Fitting a nanobody to a fructose IIA protein

How does a binder grip a surface where oily and charged groups sit side by side? This site, on the PTS system fructose IIA component from Erysipelothrix, is largely helical and mixes leucine, methionine and proline with glutamates and small polar residues. Covering the hydrocarbon is worthwhile, but any charge buried along with it needs a partner to replace the water it loses.

The binder is a 112-residue nanobody, numbered sequentially along its chain rather than by an antibody scheme. Nothing here is measured: the structures are predicted, and each outcome comes from comparing computed interfaces.

Target sequence: MIGIIVTGHGRFAEGLSSSVELIAGAQPQYKSVLFLEESGPEKLSSDLKEAIAEVNTGEGVLVFTDLKGGTPFKESVMIAMNHTDVHVLAGTNLPMLLEASLMRLSEPAIYDFAKSLAETGASQVELFEMPEAEEASDDFSDGI

Starting nanobody: EVQLVESGGGLVQAGGSLRLSCVASGITFNTPLMAWYRQPPGNERDWVATIVFHSTRYADSVKGRFTVSRDNAKNTLYLQMNSLEPEDTATYYCWDRIRNIWGQGTLVTVSS

Computed backbone of the complex, before any changes:
């Protein structure tokens, strides 16, 4: 099946992956790669290459990153430039990872799946709005 | 408290169609991770179909004949069953994966 890598600043990958495990159960071909303060770009790149090789069984790998343009994203893109079966997403949230983890047995091209995951992530971001109260005037406020 | 209520089951001839509904009652909420299962008489529950956000999957035995869909405005999950066969006879259940709750089931009987 498609491999999954989650990477980001600090414990981003650990935090989201703990929620994935809680909701979706233990996931095969799934790795977290942390970018901690003591880590440098070279260690991160090495860790990403190792993780990608471990989860790729021939159906490709999706790499989920936190900030677009951040170091985890840039290192992942540099690896993907040399591998047509590695695709990188940024701005990752829990809905993206849940759909990826539960539905990655898809026959369609990994790129089309990645686009759908980005759409899911965007669609699940919203501000809760209280339902508009019906405009019931205080007509009874004068009843005294 | 949240409850799932299935409906739309009944007796149908082979080759016919039915649409099952699963309504989440009690509290209005989004149910993004849902599935349909069925239990044939005297057998265990078998997976039928899953819907996770924008993605759907089907068991091989129903692929191309059954379609899962959702109406978020009505908080309702649907299972459209076409080209029904006697082997589709079962009690059909919906399942909410996040809350780990099941409906009570709706019986579908497909006659030859």
């Amino acid at each position: 099946m498609i491999g999954i890598i989650v990477t980001g600043h600090g414990r981003f990958a650990e935090g989201l992956s703990s929620s994935v495990e809680l909701i979706a159960g233990a996931q095969p071909q799934y790795k977290s790669v942390l970018f901690l303060e003591e880590s440098g770009p070279e260690k991160l790149s090495s860790d990403l290459k190792e993780a990608i090789a471990e989860v790729n069984t021939g159906e490709g790998v999706l790499v989920f990153t936190d900030l677009k343009g951040g170091t985890p994203f840039k290192e992942s893109v540099m690896i993907a430039m040399n591998h047509t079966d590695v695709h990188v997403l940024a701005g990752t949230n829990l809905p993206m990872l849940l759909e990826a983890s539960l539905m990655r047995l898809s026959e369609p091209a990994i790129y089309d799946f990645a686009k759908s995951l980005a759409e899911t992530g965007a669609s699940q971001v919203e501000l809760f709005e209280m339902p508009e109260a019906e405009e019931a005037s205080d007509d009874f406020s004068d009843g005294i | 408290e949240v409850q799932l209520v299935e409906s739309g089951g009944g007796l149908v001839q082979a080759g016919g169609s039915l649409r099952l509904s699963c309504v989440a009652s009690g509290i209005t909420f989004n149910t993004p991770l849902m599935a349909w299962y069925r239990q044939p008489p005297g057998n265990e529950r078998d997976w039928v179909a899953t819907i996770v956000f924008h993605s759907t999957r089907y068991a091989d035995s129903v692929k191309g004949r059954f379609t899962v869909s959702r109406d978020n405005a009505k908080n309702t999950l649907y299972l459209q069953m076409n080209s029904l066969e006697p082997e589709d006879t079962a009690t059909y259940y919906c399942w909410d994966r996040i809350r780990n709750i099941w409906g009570q089931g709706t019986l579908v009987t497909v006659s030859s």

At the outset, the binder's CDR2 loop makes most of the contacts, with Val52, Phe53, His54 and Ser55 gathered around the target's Glu99 and Thr120. From CDR3, Arg97 rests on target Leu102 and hydrogen-bonds to the backbone of Ile23 and Ala24. Each round alters the incumbent, the best design so far, and is compared with it.

Round 1 makes H54R/R57Q in CDR2, and predicted binding is improved. His54 hydrogen-bonded to target Thr120. Arg54 still lies against that residue, but also forms a salt bridge with Glu119 and a backbone hydrogen bond to Glu99. Where Arg57 only grazed the target, Gln57 settles on Met103 and Leu105 and hydrogen-bonds to the Met103 backbone. A long cation plausibly suits the acidic spot and a neutral amide the oilier one, though the credit cannot be divided. Both changes are carried forward.

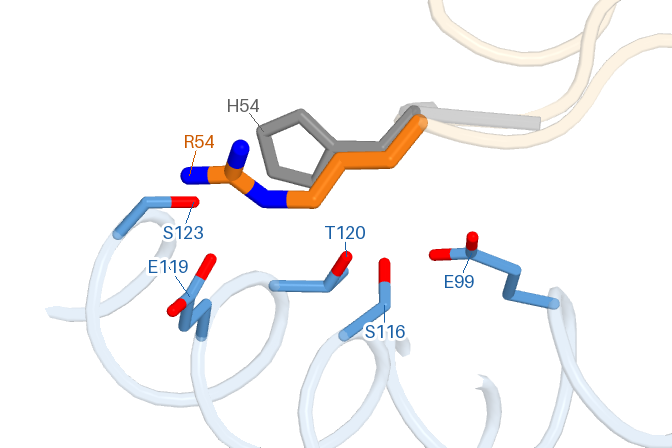
H54R near target Glu99, Ser116, Glu119 and Thr120, with the old side chain gray, the new one orange and target residues blue, as in all close-ups. Dashes in these pictures mark polar contacts in a single prediction; only those that persist from model to model count as bonds in the text.

Round 2 tries R54Q/S55F, which the calculation strongly disfavors. The variant has no reliable docked position, so only the old contacts can guide us. Glutamine cannot form Arg54's salt bridge to target Glu119, and phenylalanine lacks the hydroxyl that Ser55 offers to Glu99. Either loss could matter, and the incumbent stays.

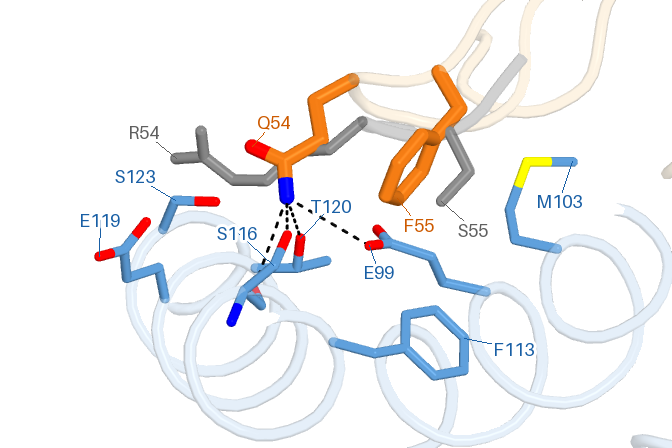
R54Q/S55F near target Glu99, Met103, Phe113, Glu119 and Thr120.

In round 3, R54H/R97T sharply reduces predicted binding and leaves the docking uncertain. Histidine gives up arginine's reach and dependable charge near target Glu119, while threonine shortens the CDR3 side chain that lay on Leu102. The starting design docked with His54, which casts some suspicion on Thr97 without isolating it. Neither is kept.

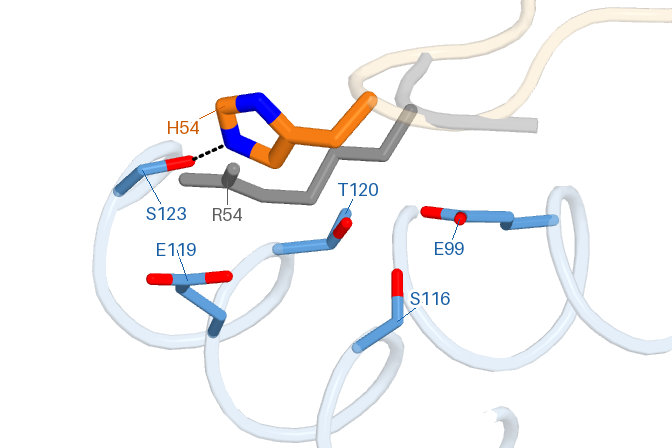
R54H near target Glu99, Ser116, Glu119 and Thr120.

Round 4 brings F53M/R97V, predicted to destabilize the complex greatly. Phe53 spanned the target's Pro95, Leu98, Glu99, Thr120 and Gln124. Flexible methionine may fill that space less well than a flat ring, and valine may fall short of Leu102. With no trustworthy placement these remain guesses, and the incumbent holds.

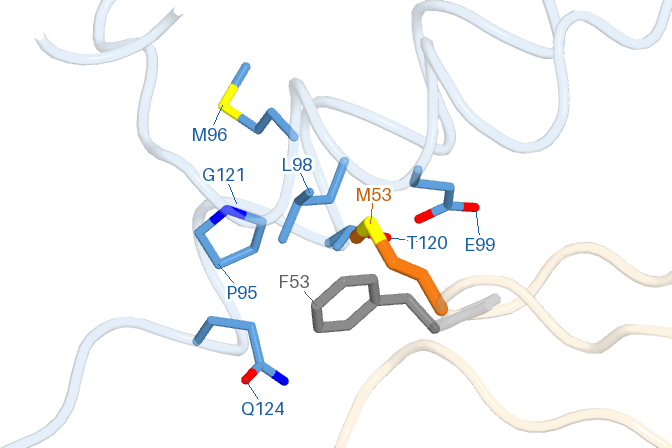
F53M, laid onto the earlier design's pose, near target Pro95, Leu98, Glu99, Thr120 and Gln124.

Round 5 tests V52L/F53L, and the calculation comes down heavily against it. Val52 sat against target Glu99, Leu102 and Met103, next to the Phe53 ring. The leucines find no convincing fit and are dropped. Both are hydrophobic, so the result suggests that shape matters as well as oiliness.

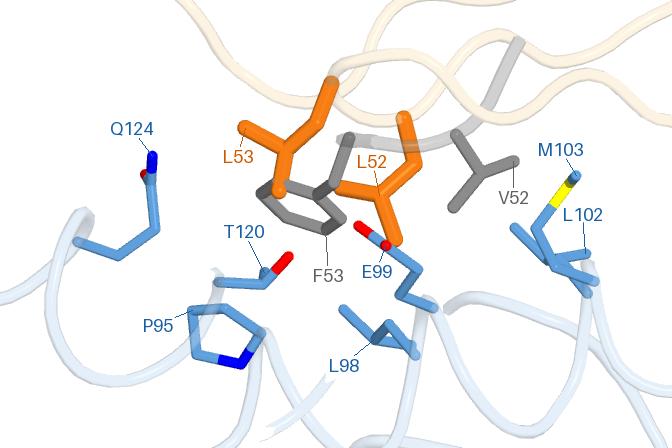
V52L/F53L near target Pro95, Leu98, Glu99, Leu102, Met103 and Thr120.

With S55R alone in round 6, predicted binding falls steeply. Arginine beside a glutamate sounds attractive, but Ser55 hydrogen-bonded to target Glu99 through both backbone and side chain. Arg55 touches Glu99, Met103 and Phe113 without those bonds. Nearby, the binder's Arg54 loses its packing on Glu119, and Gln57 swaps its bond to the Met103 backbone for one to Ser106. The larger residue seems to unsettle the loop, so serine stays.

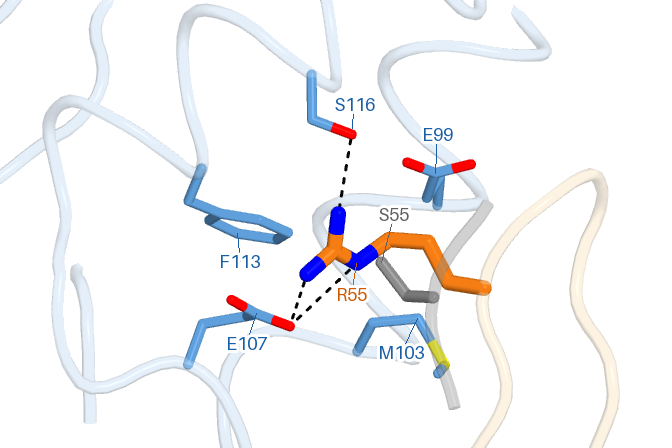
S55R near target Glu99, Met103, Glu107 and Phe113.

Round 7 adds a hydroxyl with F53Y, and the calculation favors it. Tyr53 keeps the ring's contacts with target Pro95, Glu99, Thr120 and Gln124, loses Leu98 and shows no new hydrogen bond. A polar tip may suit these partly polar surroundings, but the contacts do not explain the gain. Tyr53 joins the incumbent.

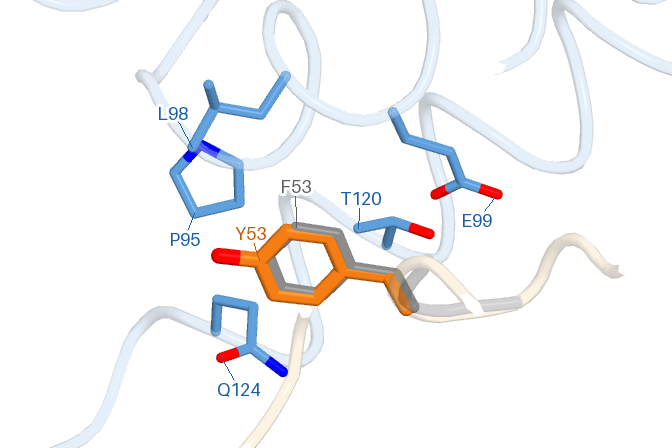
F53Y near target Pro95, Leu98, Glu99, Thr120 and Gln124.

In round 8, L33I/Y53Q greatly reduces predicted binding, with no dependable docking. Leu33 in CDR1 rested on target Leu102, and isoleucine moves its branch closer to the backbone. Glutamine offers polarity without the broad face that Tyr53 laid against Pro95 and its neighbors. Either could spoil the packing, and both are discarded.

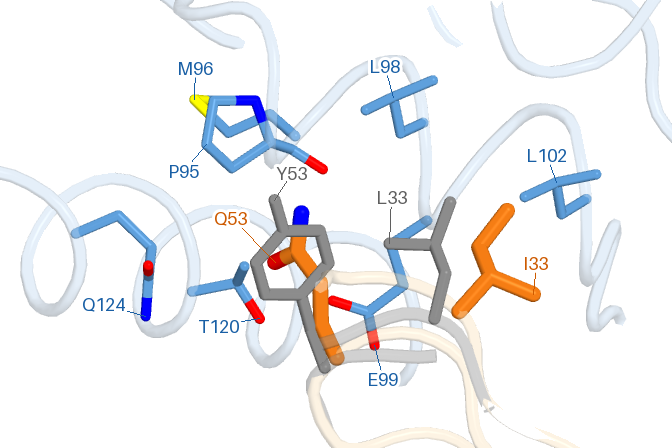
L33I/Y53Q, laid onto the earlier design's pose, near target Pro95, Glu99, Leu102, Thr120 and Gln124.

Round 9 makes T28F/T31P in CDR1 and is predicted to stabilize the complex. Neither threonine had a lasting contact with the target. Phe28 now reaches Pro131 and Ala136, nonpolar partners for a ring in a target loop, while Pro31 makes no consistent contact. The added packing is the visible explanation, but proline could also help by stiffening CDR1. The pair is carried forward.

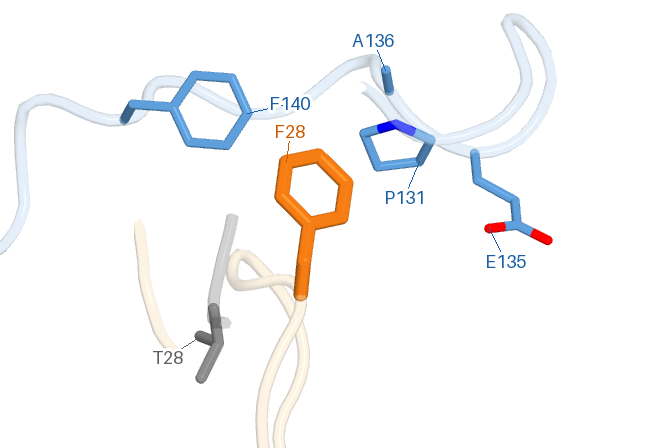
T28F, with the old binder laid onto the new pose, near target Pro131, Glu135, Ala136 and Phe140.

Round 10 tries V52H/Y53F, strongly disfavored by the calculation, which cannot place the variant with confidence. Earlier incumbents docked with Phe53, so His52 is the likelier cause, though it is not tested alone. It puts a larger, polar ring where compact valine met target Leu102 and Met103. The incumbent remains.

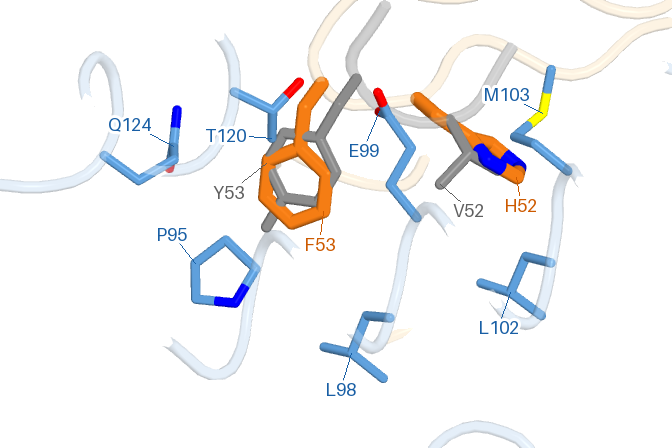
V52H/Y53F near target Pro95, Glu99, Leu102, Met103 and Thr120.

After Q57S/R99L in round 11, predicted binding is essentially unchanged. Ser57 merely brushes target Met103 and Ser106, giving up glutamine's hydrogen bond and packing. The binder's Thr50 picks up a contact with Met103, perhaps compensating. The binder's position 99, in CDR3, has no regular contact as either arginine or leucine. The incumbent is retained.

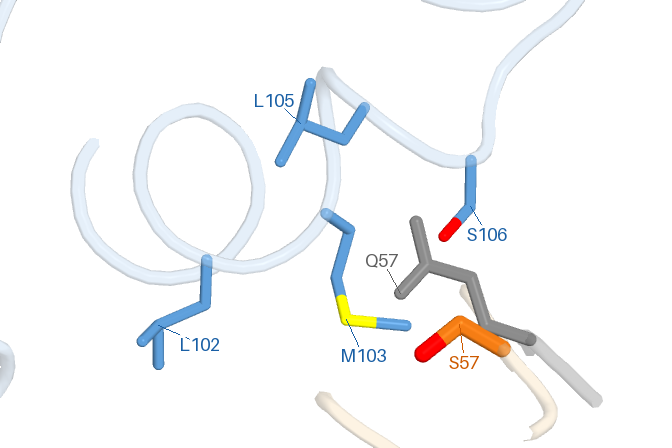
Q57S near target Leu102, Met103, Leu105 and Ser106.

Round 12 enlarges a ring with Y53W, and predicted binding is much reduced. Locally, Trp53 looks good, keeping tyrosine's partners, regaining target Leu98 and hydrogen-bonding to Gln124. Its neighbors pay, however. Val52 loses Leu102, Arg54 loses a hydrogen bond it has by now formed with Ser116, and Ser55 loses its backbone bond to Glu99. The bulkier ring probably displaces CDR2, and tyrosine stays.

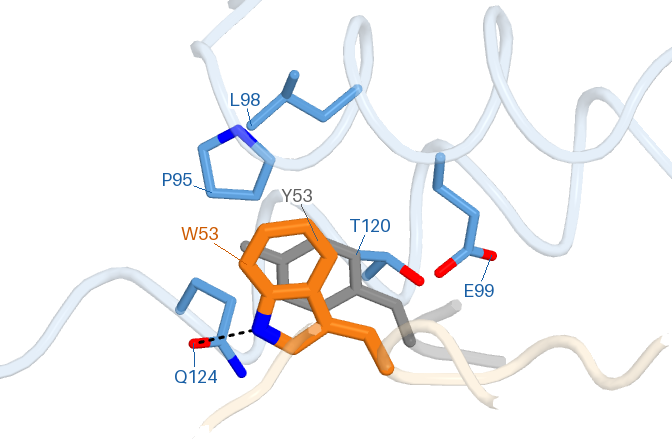
Y53W near target Pro95, Leu98, Glu99, Thr120 and Gln124.

Round 13 pairs F28W/R54I, predicted to destabilize the complex considerably. Trp28 meets target Phe128 instead of Pro131 and Ala136. Ile54 touches Ser116 and Glu119 but makes neither arginine's salt bridge nor its hydrogen bonds, and Gln57 loses Leu105 and its bond to Met103. Hydrocarbon against a carboxylate is a plausible cost, although the tryptophan may share the blame. Neither change survives.

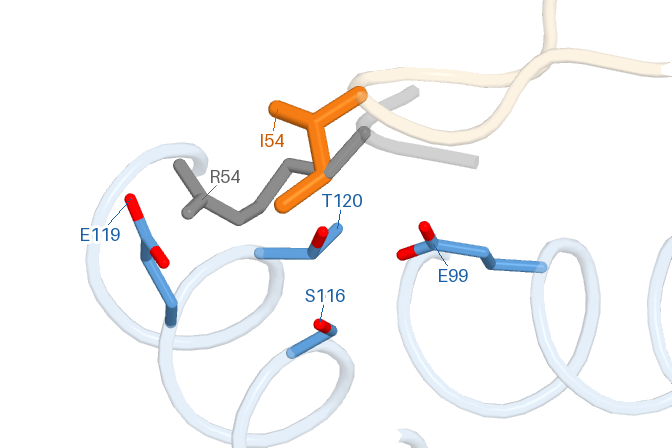
R54I near target Glu99, Ser116, Glu119 and Thr120.

In round 14, I27M/R99K leaves predicted binding about where it was. These binder positions, in CDR1 and CDR3, have no persistent target contact before or after, which probably explains why conservative swaps matter little. The incumbent stands.

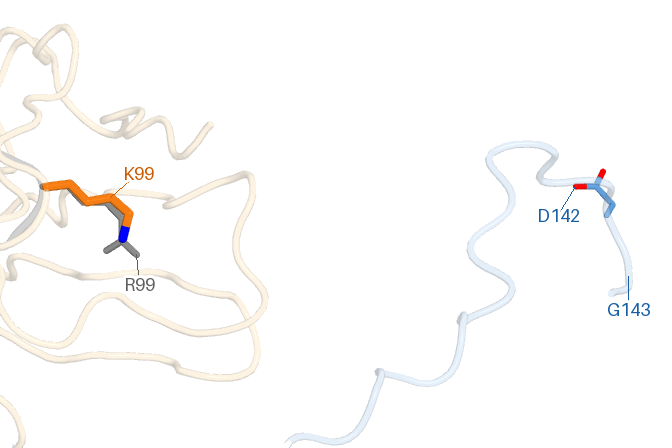
R99K with target Asp142 and Gly143.

Round 15 makes R54S/I98R, and the calculation strongly disfavors it, yielding no credible docking. Serine is short and uncharged, so it cannot replace the salt bridge to target Glu119. Arg98 puts a charge in CDR3 where isoleucine lightly touched target Ile23. Either may be responsible, and both are dropped.

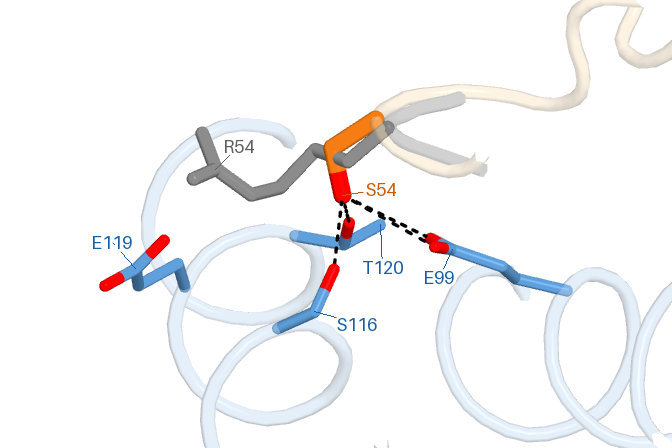
R54S near target Glu99, Ser116, Glu119 and Thr120.

The best design overall is therefore the one from round 9, carrying T28F/T31P/F53Y/H54R/R57Q. Its predicted binding is far better than the starting design's, though confidence in the modelled interface is only moderate.

Final nanobody: EVQLVESGGGLVQAGGSLRLSCVASGIFFNPPLMAWYRQPPGNERDWVATIVYRSTQYADSVKGRFTVSRDNAKNTLYLQMNSLEPEDTATYYCWDRIRNIWGQGTLVTVSS

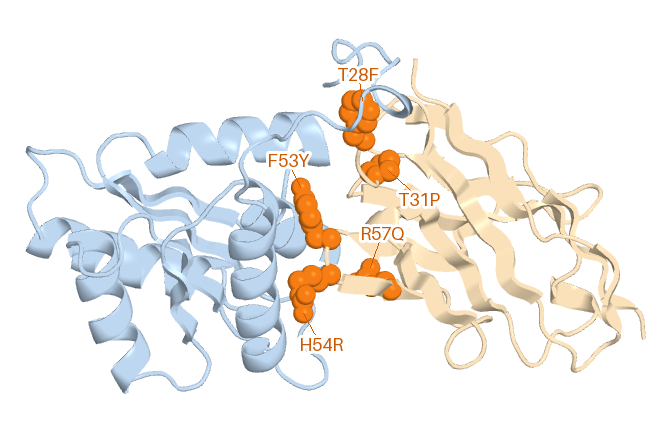
The whole final complex, with the target pale blue, the binder pale orange and side chains that differ from the start as orange spheres.

For this target, the predictions favor a closely fitted CDR2. They prefer compact Val52 against the target's Leu102 and Met103, a tyrosine-sized ring at 53 over Pro95 and Thr120, long, positive Arg54 beside Glu119, and small Ser55 hydrogen-bonding to Glu99. The evidence is cleanest at 53 and 55, which were changed alone. Around that core, the favored design keeps Leu33 and Arg97 on target Leu102 and extends Phe28, accompanied by Pro31, to Pro131 and Ala136. Gln57 suits the Met103 edge but appears replaceable, as do the binder's residues 27 and 99.

The predictions argue against extra bulk at 52 or 55 and against tryptophan at 53. Every variant that removes the ring at 53 or the arginine at 54 or 97 also fares badly, always with a second change present. Above all, avoid gaining contacts for one side chain at the expense of its neighbors' packing and hydrogen bonds.